# Designing a minibinder against nicotinic acid mononucleotide adenyltransferase

The target is nicotinic acid mononucleotide adenyltransferase from *Allomuricauda eckloniae*.

Target sequence: MQLEMKRSLLIISLSLISFTTKAQDSNTYIQNDAAMFSNRYIFNSDGTFKHFFITDDGQVWYGRGNYFNKGKYRTLYFKDADTTMNEYNGWRIHYETNFQRVLVKKGYGFKSFEKNSNTGKPGVRLKKTAPN

Starting minibinder: QSLEQLINEVFEFLVQIADAKENDSDGYEALTGRFKQKFKSQSPDTAKELIKDILEFFEDDDDDEDDEDDDEEDDAVEKIILSFLRRFEEARSR

Backbone model:
Amino acid sequence: MQLEMKRSLLIISLSLISFTTKAQDSNTYIQNDAAMFSNRYIFNSDGTFKHFFITDDGQVWYGRGNYFNKGKYRTLYFKDADTTMNEYNGWRIHYETNFQRVLVKKGYGFKSFEKNSNTGKPGVRLKKTAPN
Amino acid sequence: QSLEQLINEVFEFLVQIADAKENDSDGYEALTGRFKQKFKSQSPDTAKELIKDILEFFEDDDDDEDDEDDDEEDDAVEKIILSFLRRFEEARSR
Repeated sequence: MQLEMKRSLLIISLSLISFTTKAQDSNTYIQNDAAMFSNRYIFNSDGTFKHFFITDDGQVWYGRGNYFNKGKYRTLYFKDADTTMNEYNGWRIHYETNFQRVLVKKGYGFKSFEKNSNTGKPGVRLKKTAPN
Repeated sequence: QSLEQLINEVFEFLVQIADAKENDSDGYEALTGRFKQKFKSQSPDTAKELIKDILEFFEDDDDDEDDEDDDEEDDAVEKIILSFLRRFEEARSR
């Protein structure tokens, strides 16, 4: 009786909180100089993220995990090897798992150590997408 | 392990070390010890390249971003990282 009411109220409260915070909490960053590919990070307010690197010729890299901020540094821990999504638009997914990546705040975006496919050197500039 | 992954792993360590030092965490000595051991396990050429790439990342001043009136103050974590890297660079040049 009490436990079931508490669980129901908790589930309803969590749903309402999730609903009310959704419009403000998803921040997407992209590599704005990308050609023949896209490089996209989605950061959620619950501390989770998703990363997509998709080439025009049909290669998909997908990573997800948790991120933490300290000062101007955002550290990403790529974790899950869950393969419940094996394809994306009919394309095979390559999972990015079990490594770290550090993003450094710069202006309205980030600078990343990841390899820049345009230059072959580490260093990617990520810009926040416009809302809507 | 690619060079990119190694750089990010090392940098993540540096952020943790700087955070622990800033907060006087009990784990600071353990973190610095683990970092020193991992760094010493790299070849001298790899260690030089790591330090060089990370330092260049901090020195990059591409001015394409618009200054939107944000005065980013000096980051205490960044200062600790740079001081730590400089000491390692000097030690390896001997």

Every structure and every verdict on binding here is a computed prediction, with nothing measured.

## Helix 1 and the acidic loop

The first design carries E9A, which is expected to hurt. In the starting binder, Glu9 of helix 1 only grazes the target's Gln100. With alanine there, the binder cannot be placed on the target with confidence, so there are no new contacts to interpret. Such a light touch does not explain the loss, although the negative charge may matter near a surface rich in lysine and arginine. The starting sequence remains the incumbent, the best design so far.

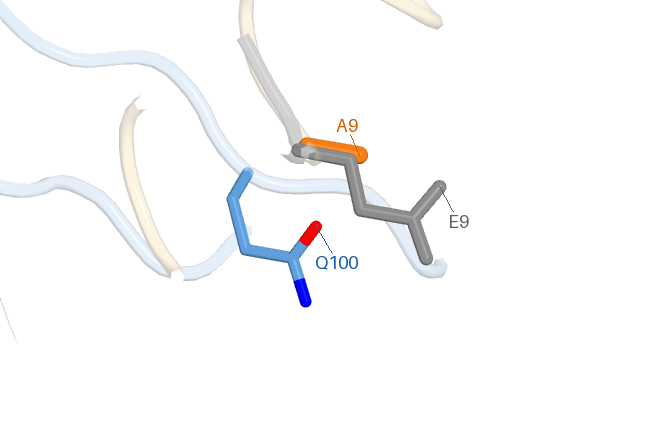
Close-up of E9A, with the variant laid onto the earlier pose, showing the old side chain in gray, the new one in orange and the target's Gln100 in blue. Dashes in these pictures mark polar contacts in a single prediction; the discussion ignores those that don't recur across predictions.

E4M is expected to make little difference. The binder's Glu4 forms a salt bridge with the target's Arg101, rests against Glu114 and Lys115, and hydrogen-bonds to the Lys115 backbone. Methionine gives up the polar bonds but keeps the packing and extends it to the target's Pro122. The added nonpolar contact may offset what is lost, and the substitution is not kept.

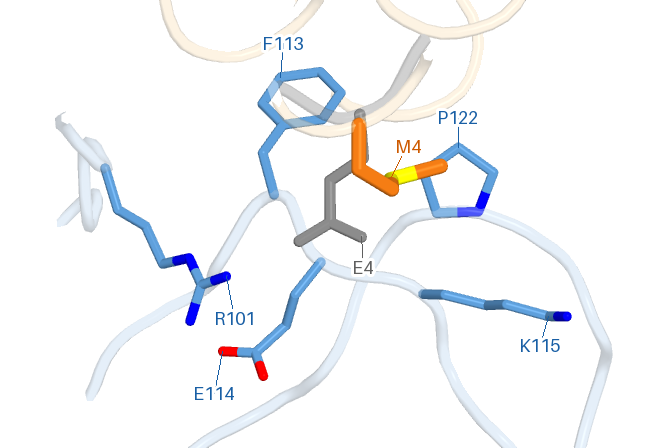
E4M with the target's Arg101, Phe113, Glu114, Lys115 and Pro122.

Reversing a charge with E65K is likewise expected to be neutral. Glu65, in the binder's acidic loop, brushes the target's Lys127, while the lysine finds no lasting partner. One charge among so many acids probably counts for little, and the incumbent stands.

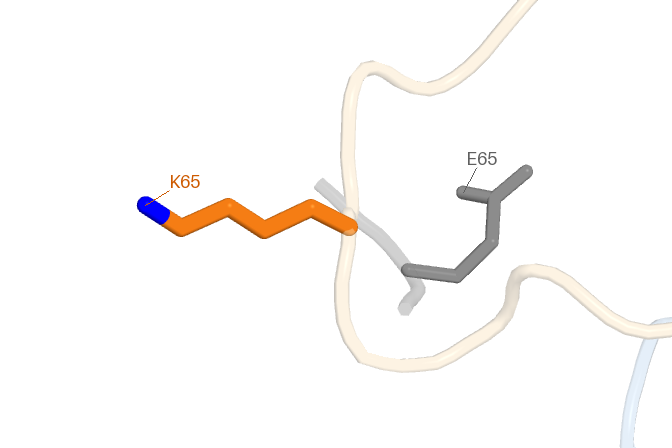
E65K, with the old binder laid onto the new pose and no target residue near enough to draw.

## Helix 3 and its neighbors

F57Y is expected to hurt, and is dropped. Phe57, on the binder's helix 3, lies against the target's Val104, Lys111, Ser112 and Phe113. The tyrosine design yields no reliable bound arrangement. Tyrosine differs only by a hydroxyl, so a reasonable inference is that this site lacks either the room for that group or a partner for it.

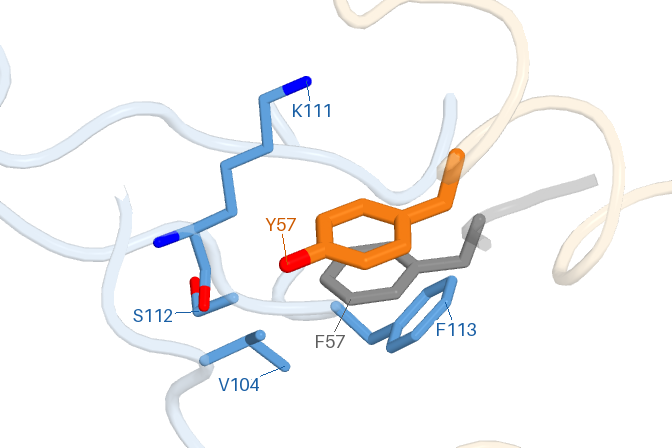
F57Y among the target's Val104, Lys111, Ser112 and Phe113.

I51T, on the same helix, is expected to help. Neither isoleucine nor threonine at this binder position keeps up any contact with the target. The visible change is elsewhere, in a new salt bridge between the binder's Asp67 and the target's Lys106. The smaller, more polar residue might alter how the helix and loop settle, but its own contacts offer no explanation. This design becomes the incumbent, and Thr51 is carried forward.

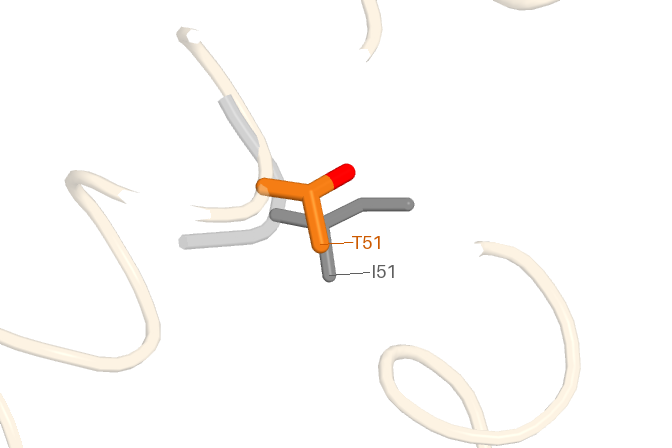
I51T, with no target residue within drawing range.

## Polar side chains facing the target's backbone

Lengthening a helix 1 side chain with N8Q is expected to hurt. The binder's Asn8 sits against the target's Arg101 and hydrogen-bonds to the backbone at Val102 and Phe113. Glutamine retains the Arg101 and Val102 contacts but loses the bond to Phe113. The binder's Phe11 also leaves the target's Tyr73, though its Glu12 gains a hydrogen bond to Gln100. Backbone groups have little freedom to move, so an amide held one carbon farther out probably fits them less well. Asn8 stays.

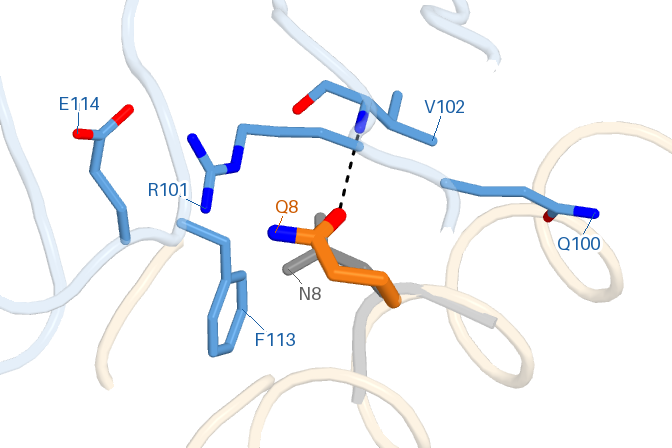
N8Q beside the target's Gln100, Arg101, Val102, Phe113 and Glu114.

On helix 4, D74A is expected to hurt. The binder's Asp74 nestles against the target's Gly71, Lys72 and Tyr73 and forms a hydrogen bond with the Lys72 backbone. Alanine cannot make that bond with its methyl group and has no persistent target contact. The binder's Asp67 and Asp69 also lose their packing against the target's Lys106 and Tyr108. Aspartate appears to secure this edge of the interface, and it is retained.

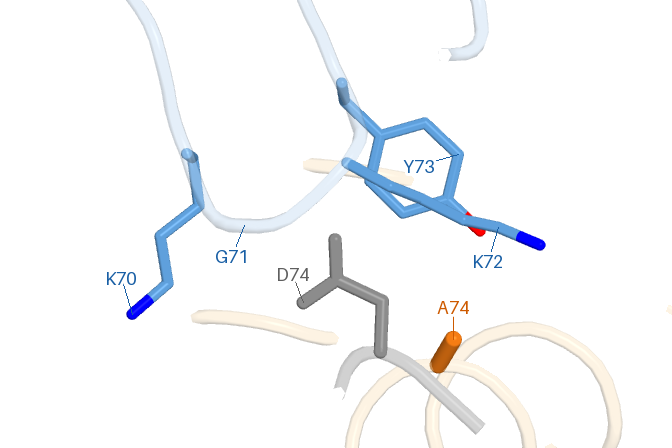
D74A near the target's Lys70, Gly71, Lys72 and Tyr73.

## The patch from Lys70 to Tyr73

D19F is expected to help a great deal. Asp19, on the binder's helix 1, touches the target's Lys70 and forms a salt bridge with it. Phenylalanine gives up the charge pairing, stays against Lys70 and also reaches the target's Tyr73. Exposed salt bridges often contribute little because water competes for the charges, whereas a ring can cover both the hydrocarbon stem of a lysine and a neighboring aromatic. That is the likely source of the gain, though the binder's Asp64 also acquires a salt bridge with the target's Lys127. Phe19 joins Thr51 in the new incumbent.

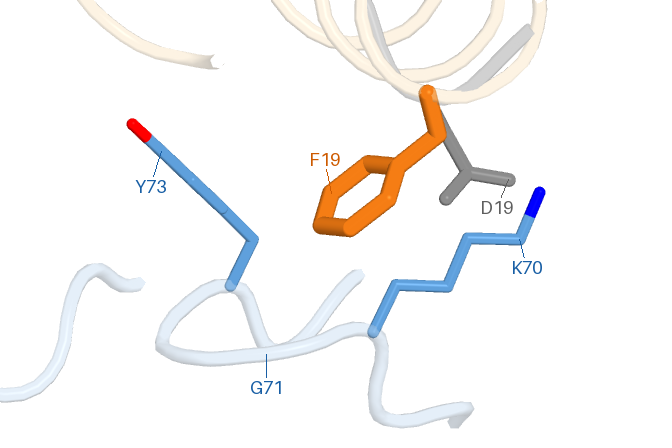
D19F with the target's Lys70, Gly71 and Tyr73.

About one helical turn away, Q16W is expected to hurt. The binder's Gln16 has no regular target partner, and tryptophan adds contact with the target's Lys70. Meanwhile the salt bridges from the binder's Asp62 and Asp64 to the target's Arg125 and Lys127 disappear. The bulky ring may nudge the whole binder, so that a local gain costs contacts farther off. The substitution is discarded.

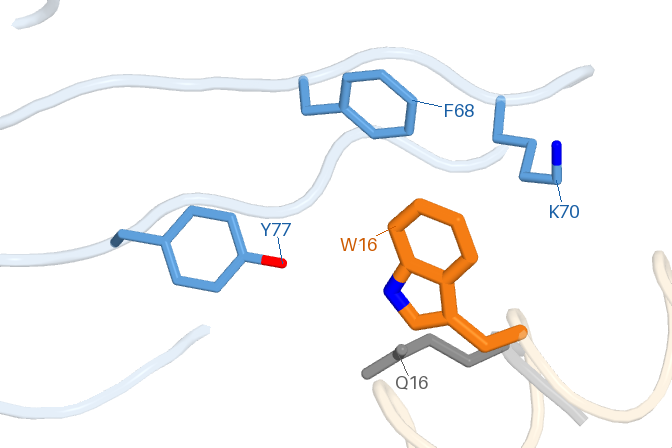
Q16W near the target's Phe68, Lys70 and Tyr77.

D74L is expected to hurt badly, and the incumbent holds. Leucine loses the contacts of the binder's Asp74 with the target's Gly71 and Lys72, including the backbone hydrogen bond, and makes no stable ones of its own. The binder's Asn8, Glu12 and Phe58 also lose contacts with the target's Phe113, Tyr77 and Tyr73, respectively. Since alanine and leucine both fall short despite their different sizes, the polar group seems to be what this position needs.

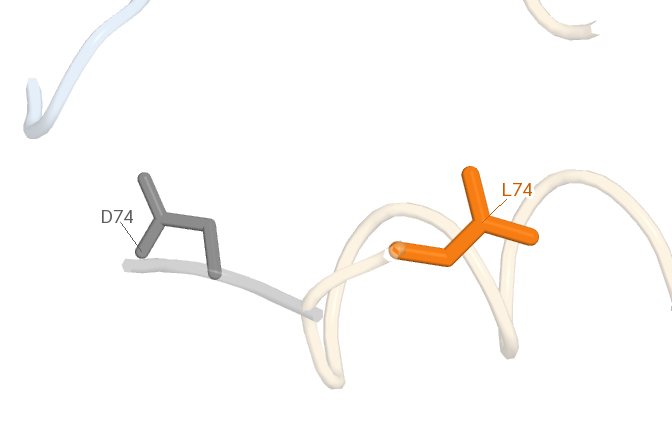
D74L, with the old binder laid onto the new pose and no target residue close enough to show.

## Helices 3 and 4 and the loop between them

The paired substitutions D53L/E78I are expected to hurt. The binder's Asp53 lightly touches the target's Phe113 and Pro122, and leucine merely skims Phe113. The binder's Glu78 forms a salt bridge with the target's Lys72, which isoleucine replaces with glancing contact on Lys72 and Tyr73. The design thus sheds negative charge without burying much in return. That could explain the result, but neither substitution is tested alone, so the cost cannot be assigned. Neither is kept.

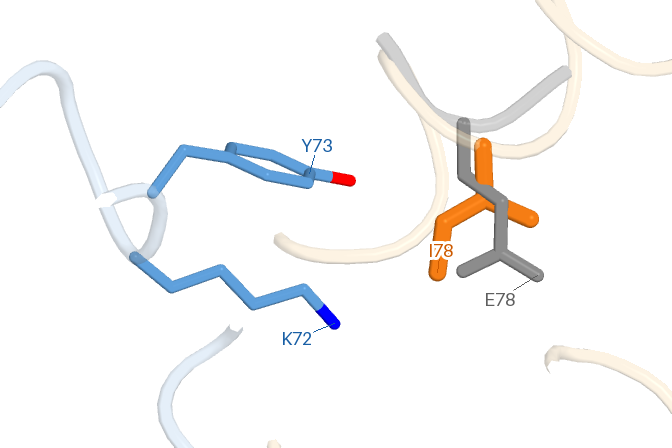
E78I beside the target's Lys72 and Tyr73.

With D64E, no real change is expected. The binder's Asp64 forms salt bridges with the target's Arg125 and Lys127. Glutamate has the same charge but holds neither partner, and the bridge from the binder's Asp62 to Arg125 also goes. These loop pairings seem individually dispensable, which weakens them as an explanation for the Q16W result. The incumbent is unchanged.

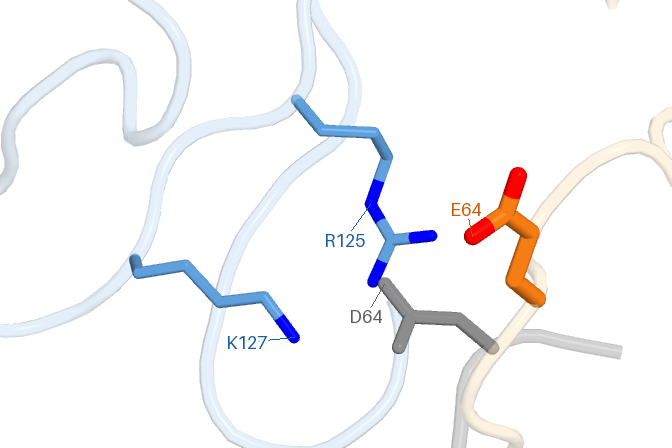
D64E with the target's Arg125 and Lys127.

Enlarging a helix 3 ring with F58W is expected to hurt. The binder's Phe58 rests on the target's Tyr73, which tryptophan hardly reaches despite its size. The binder also loses the Asn8 hydrogen bond to the target's Phe113 and the Glu12 packing against its Tyr77. The larger ring probably cannot take up the same position without disturbing its surroundings, and Phe58 remains.

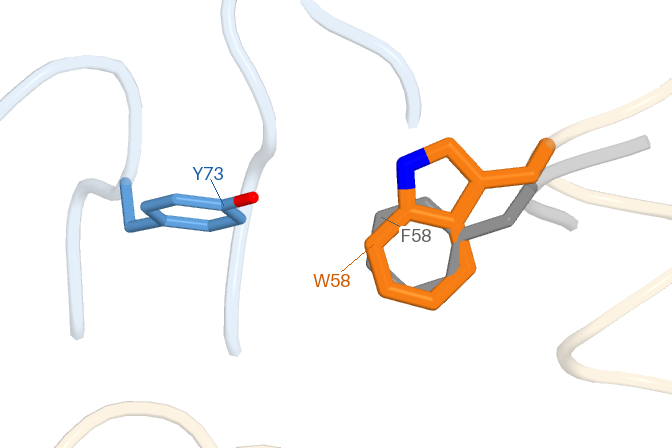
F58W next to the target's Tyr73.

## The middle of helix 1

F11I/E12D is expected to help substantially. The binder's Phe11 contacts the target's Tyr73, Val102 and Val104, whereas isoleucine sits against Val102 and Phe113. The binder's Glu12 lies along the target's Thr75, Tyr77 and Val102 and hydrogen-bonds to Tyr77. Aspartate keeps that bond and the Thr75 packing, and adds hydrogen bonds to Thr75 and Gln100. The binder's Asn8 also gains packing against the target's Phe113.

Both new side chains are smaller, which may let the helix seat more snugly against the target's strands. Because they arrive together, neither can be credited alone. Ile11 and Asp12 enter the incumbent alongside Phe19 and Thr51.

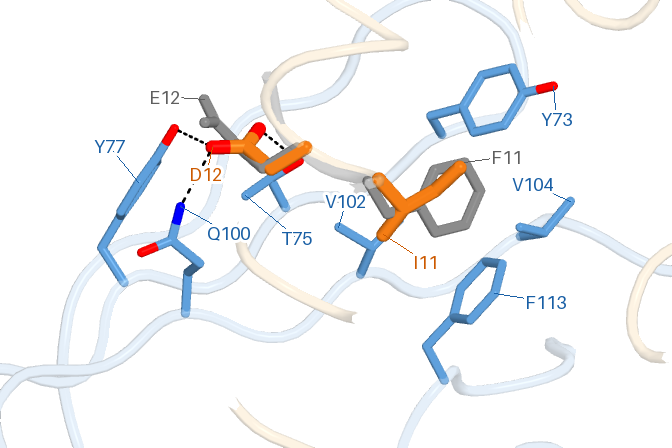
F11I/E12D with the target's Tyr73, Thr75, Tyr77, Gln100, Val102, Val104 and Phe113.

E9K is expected to hurt severely. In the incumbent, the binder's Glu9 lies against the target's Gln100, and lysine does so too. However, the binder's Asn8 and Ile11 both lose their packing on the target's Phe113. A positive charge near the target's Arg101 may unsettle the helix. This reading also fits E9A, since removing the acid is unfavorable and reversing its charge appears more so, albeit in a different incumbent. Glu9 is retained.

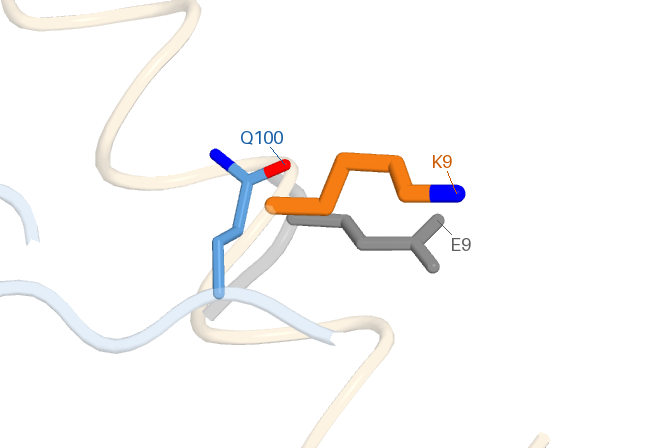
E9K beside the target's Gln100.

## Around the acidic loop and helix 4

D70W is expected neither to help nor to hurt. Asp70, in the binder's loop, has only marginal contact with the target's Lys72, and tryptophan settles on no target residue. A large ring presumably offers little when it has no surface to cover, and it is not adopted.

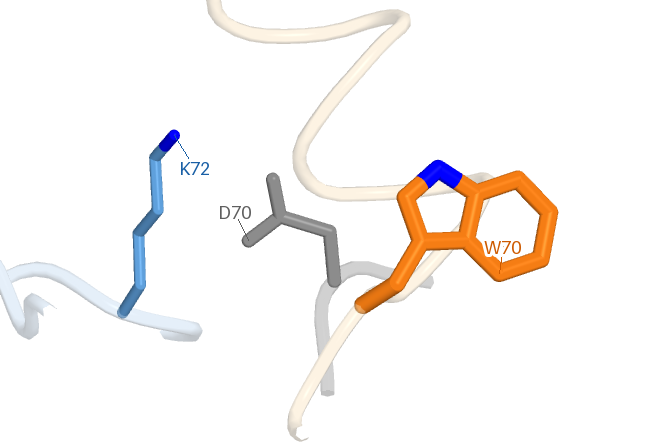
D70W near the target's Lys72.

I81V is expected to hurt greatly. Ile81, on the binder's helix 4, packs against the target's Tyr73, while valine, one carbon smaller, no longer maintains contact. Binder residues from helices 1, 3 and 4 converge on this tyrosine, so even a small gap may loosen the fit around it. The incumbent keeps its isoleucine.

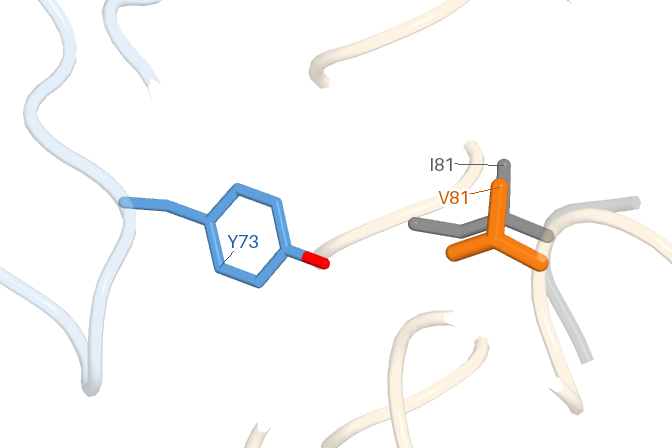
I81V with the target's Tyr73.

D62Q is expected to leave binding much as it is, and is set aside. The binder's Asp62 forms a salt bridge with the target's Arg125, and neutral glutamine has no enduring contact. As with D64E, breaking a charge pair in this loop seems to cost little.

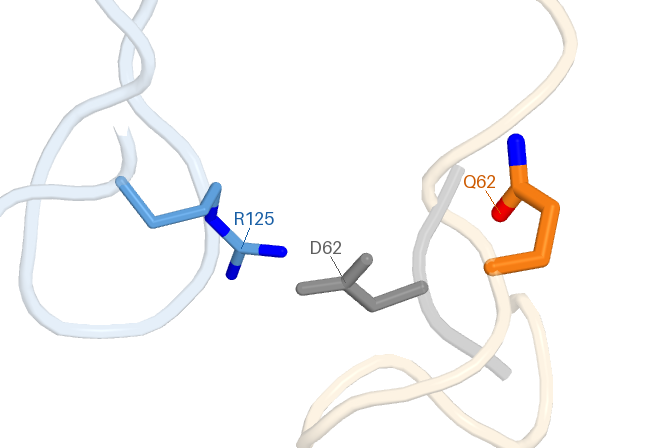
D62Q near the target's Arg125.

## What the target wants from a binder

The best design overall combines F11I, E12D, D19F and I51T, and is predicted to bind far better than the start, with a confidently modelled interface.

Final minibinder: QSLEQLINEVIDFLVQIAFAKENDSDGYEALTGRFKQKFKSQSPDTAKELTKDILEFFEDDDDDEDDEDDDEEDDAVEKIILSFLRRFEEARSR

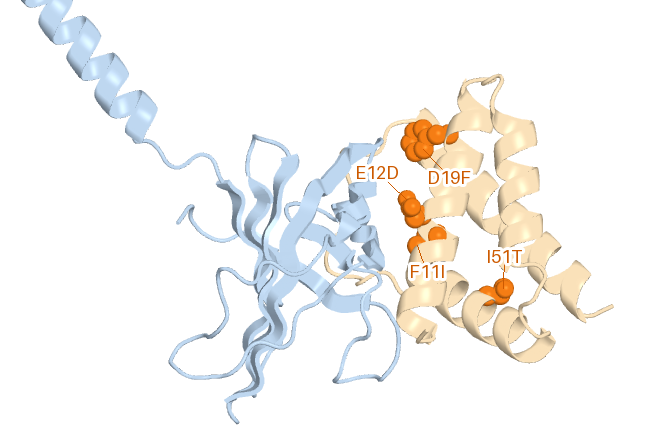
The whole final complex, with the target in pale blue, the binder in pale orange and the side chains that differ from the start as orange spheres.

The predictions favor closely fitted nonpolar side chains around the target's Tyr73 and Phe113. The binder's Val15, Phe19, Phe58, Val77 and Ile81 surround Tyr73, while its Ile7, Ile11, Ile54, Phe57 and Phe58 meet Phe113. Phenylalanine is preferred to aspartate at binder position 19, to tyrosine at 57 and to tryptophan at 58, and position 81 appears to need the reach of isoleucine.

They also favor short polar side chains that make specific hydrogen bonds: the binder's Asn8 to the target backbone at Val102 and Phe113, and its Asp74 to the backbone at Lys72. The binder's Asp12, bonded to the target's Thr75, Tyr77 and Gln100, is supported only as a pair with Ile11. Glutamate is favored at binder position 9, and threonine at 51 for reasons the contacts leave unclear. Single substitutions at binder positions 4, 62, 64, 65 and 70 make little predicted difference.

The changes to avoid, on these predictions, are removing or reversing the charge at binder position 9, lengthening Asn8, making position 74 nonpolar, replacing the acids at 53 and 78 together with nonpolar residues, trimming Ile81, and adding bulk at 16, 57 or 58.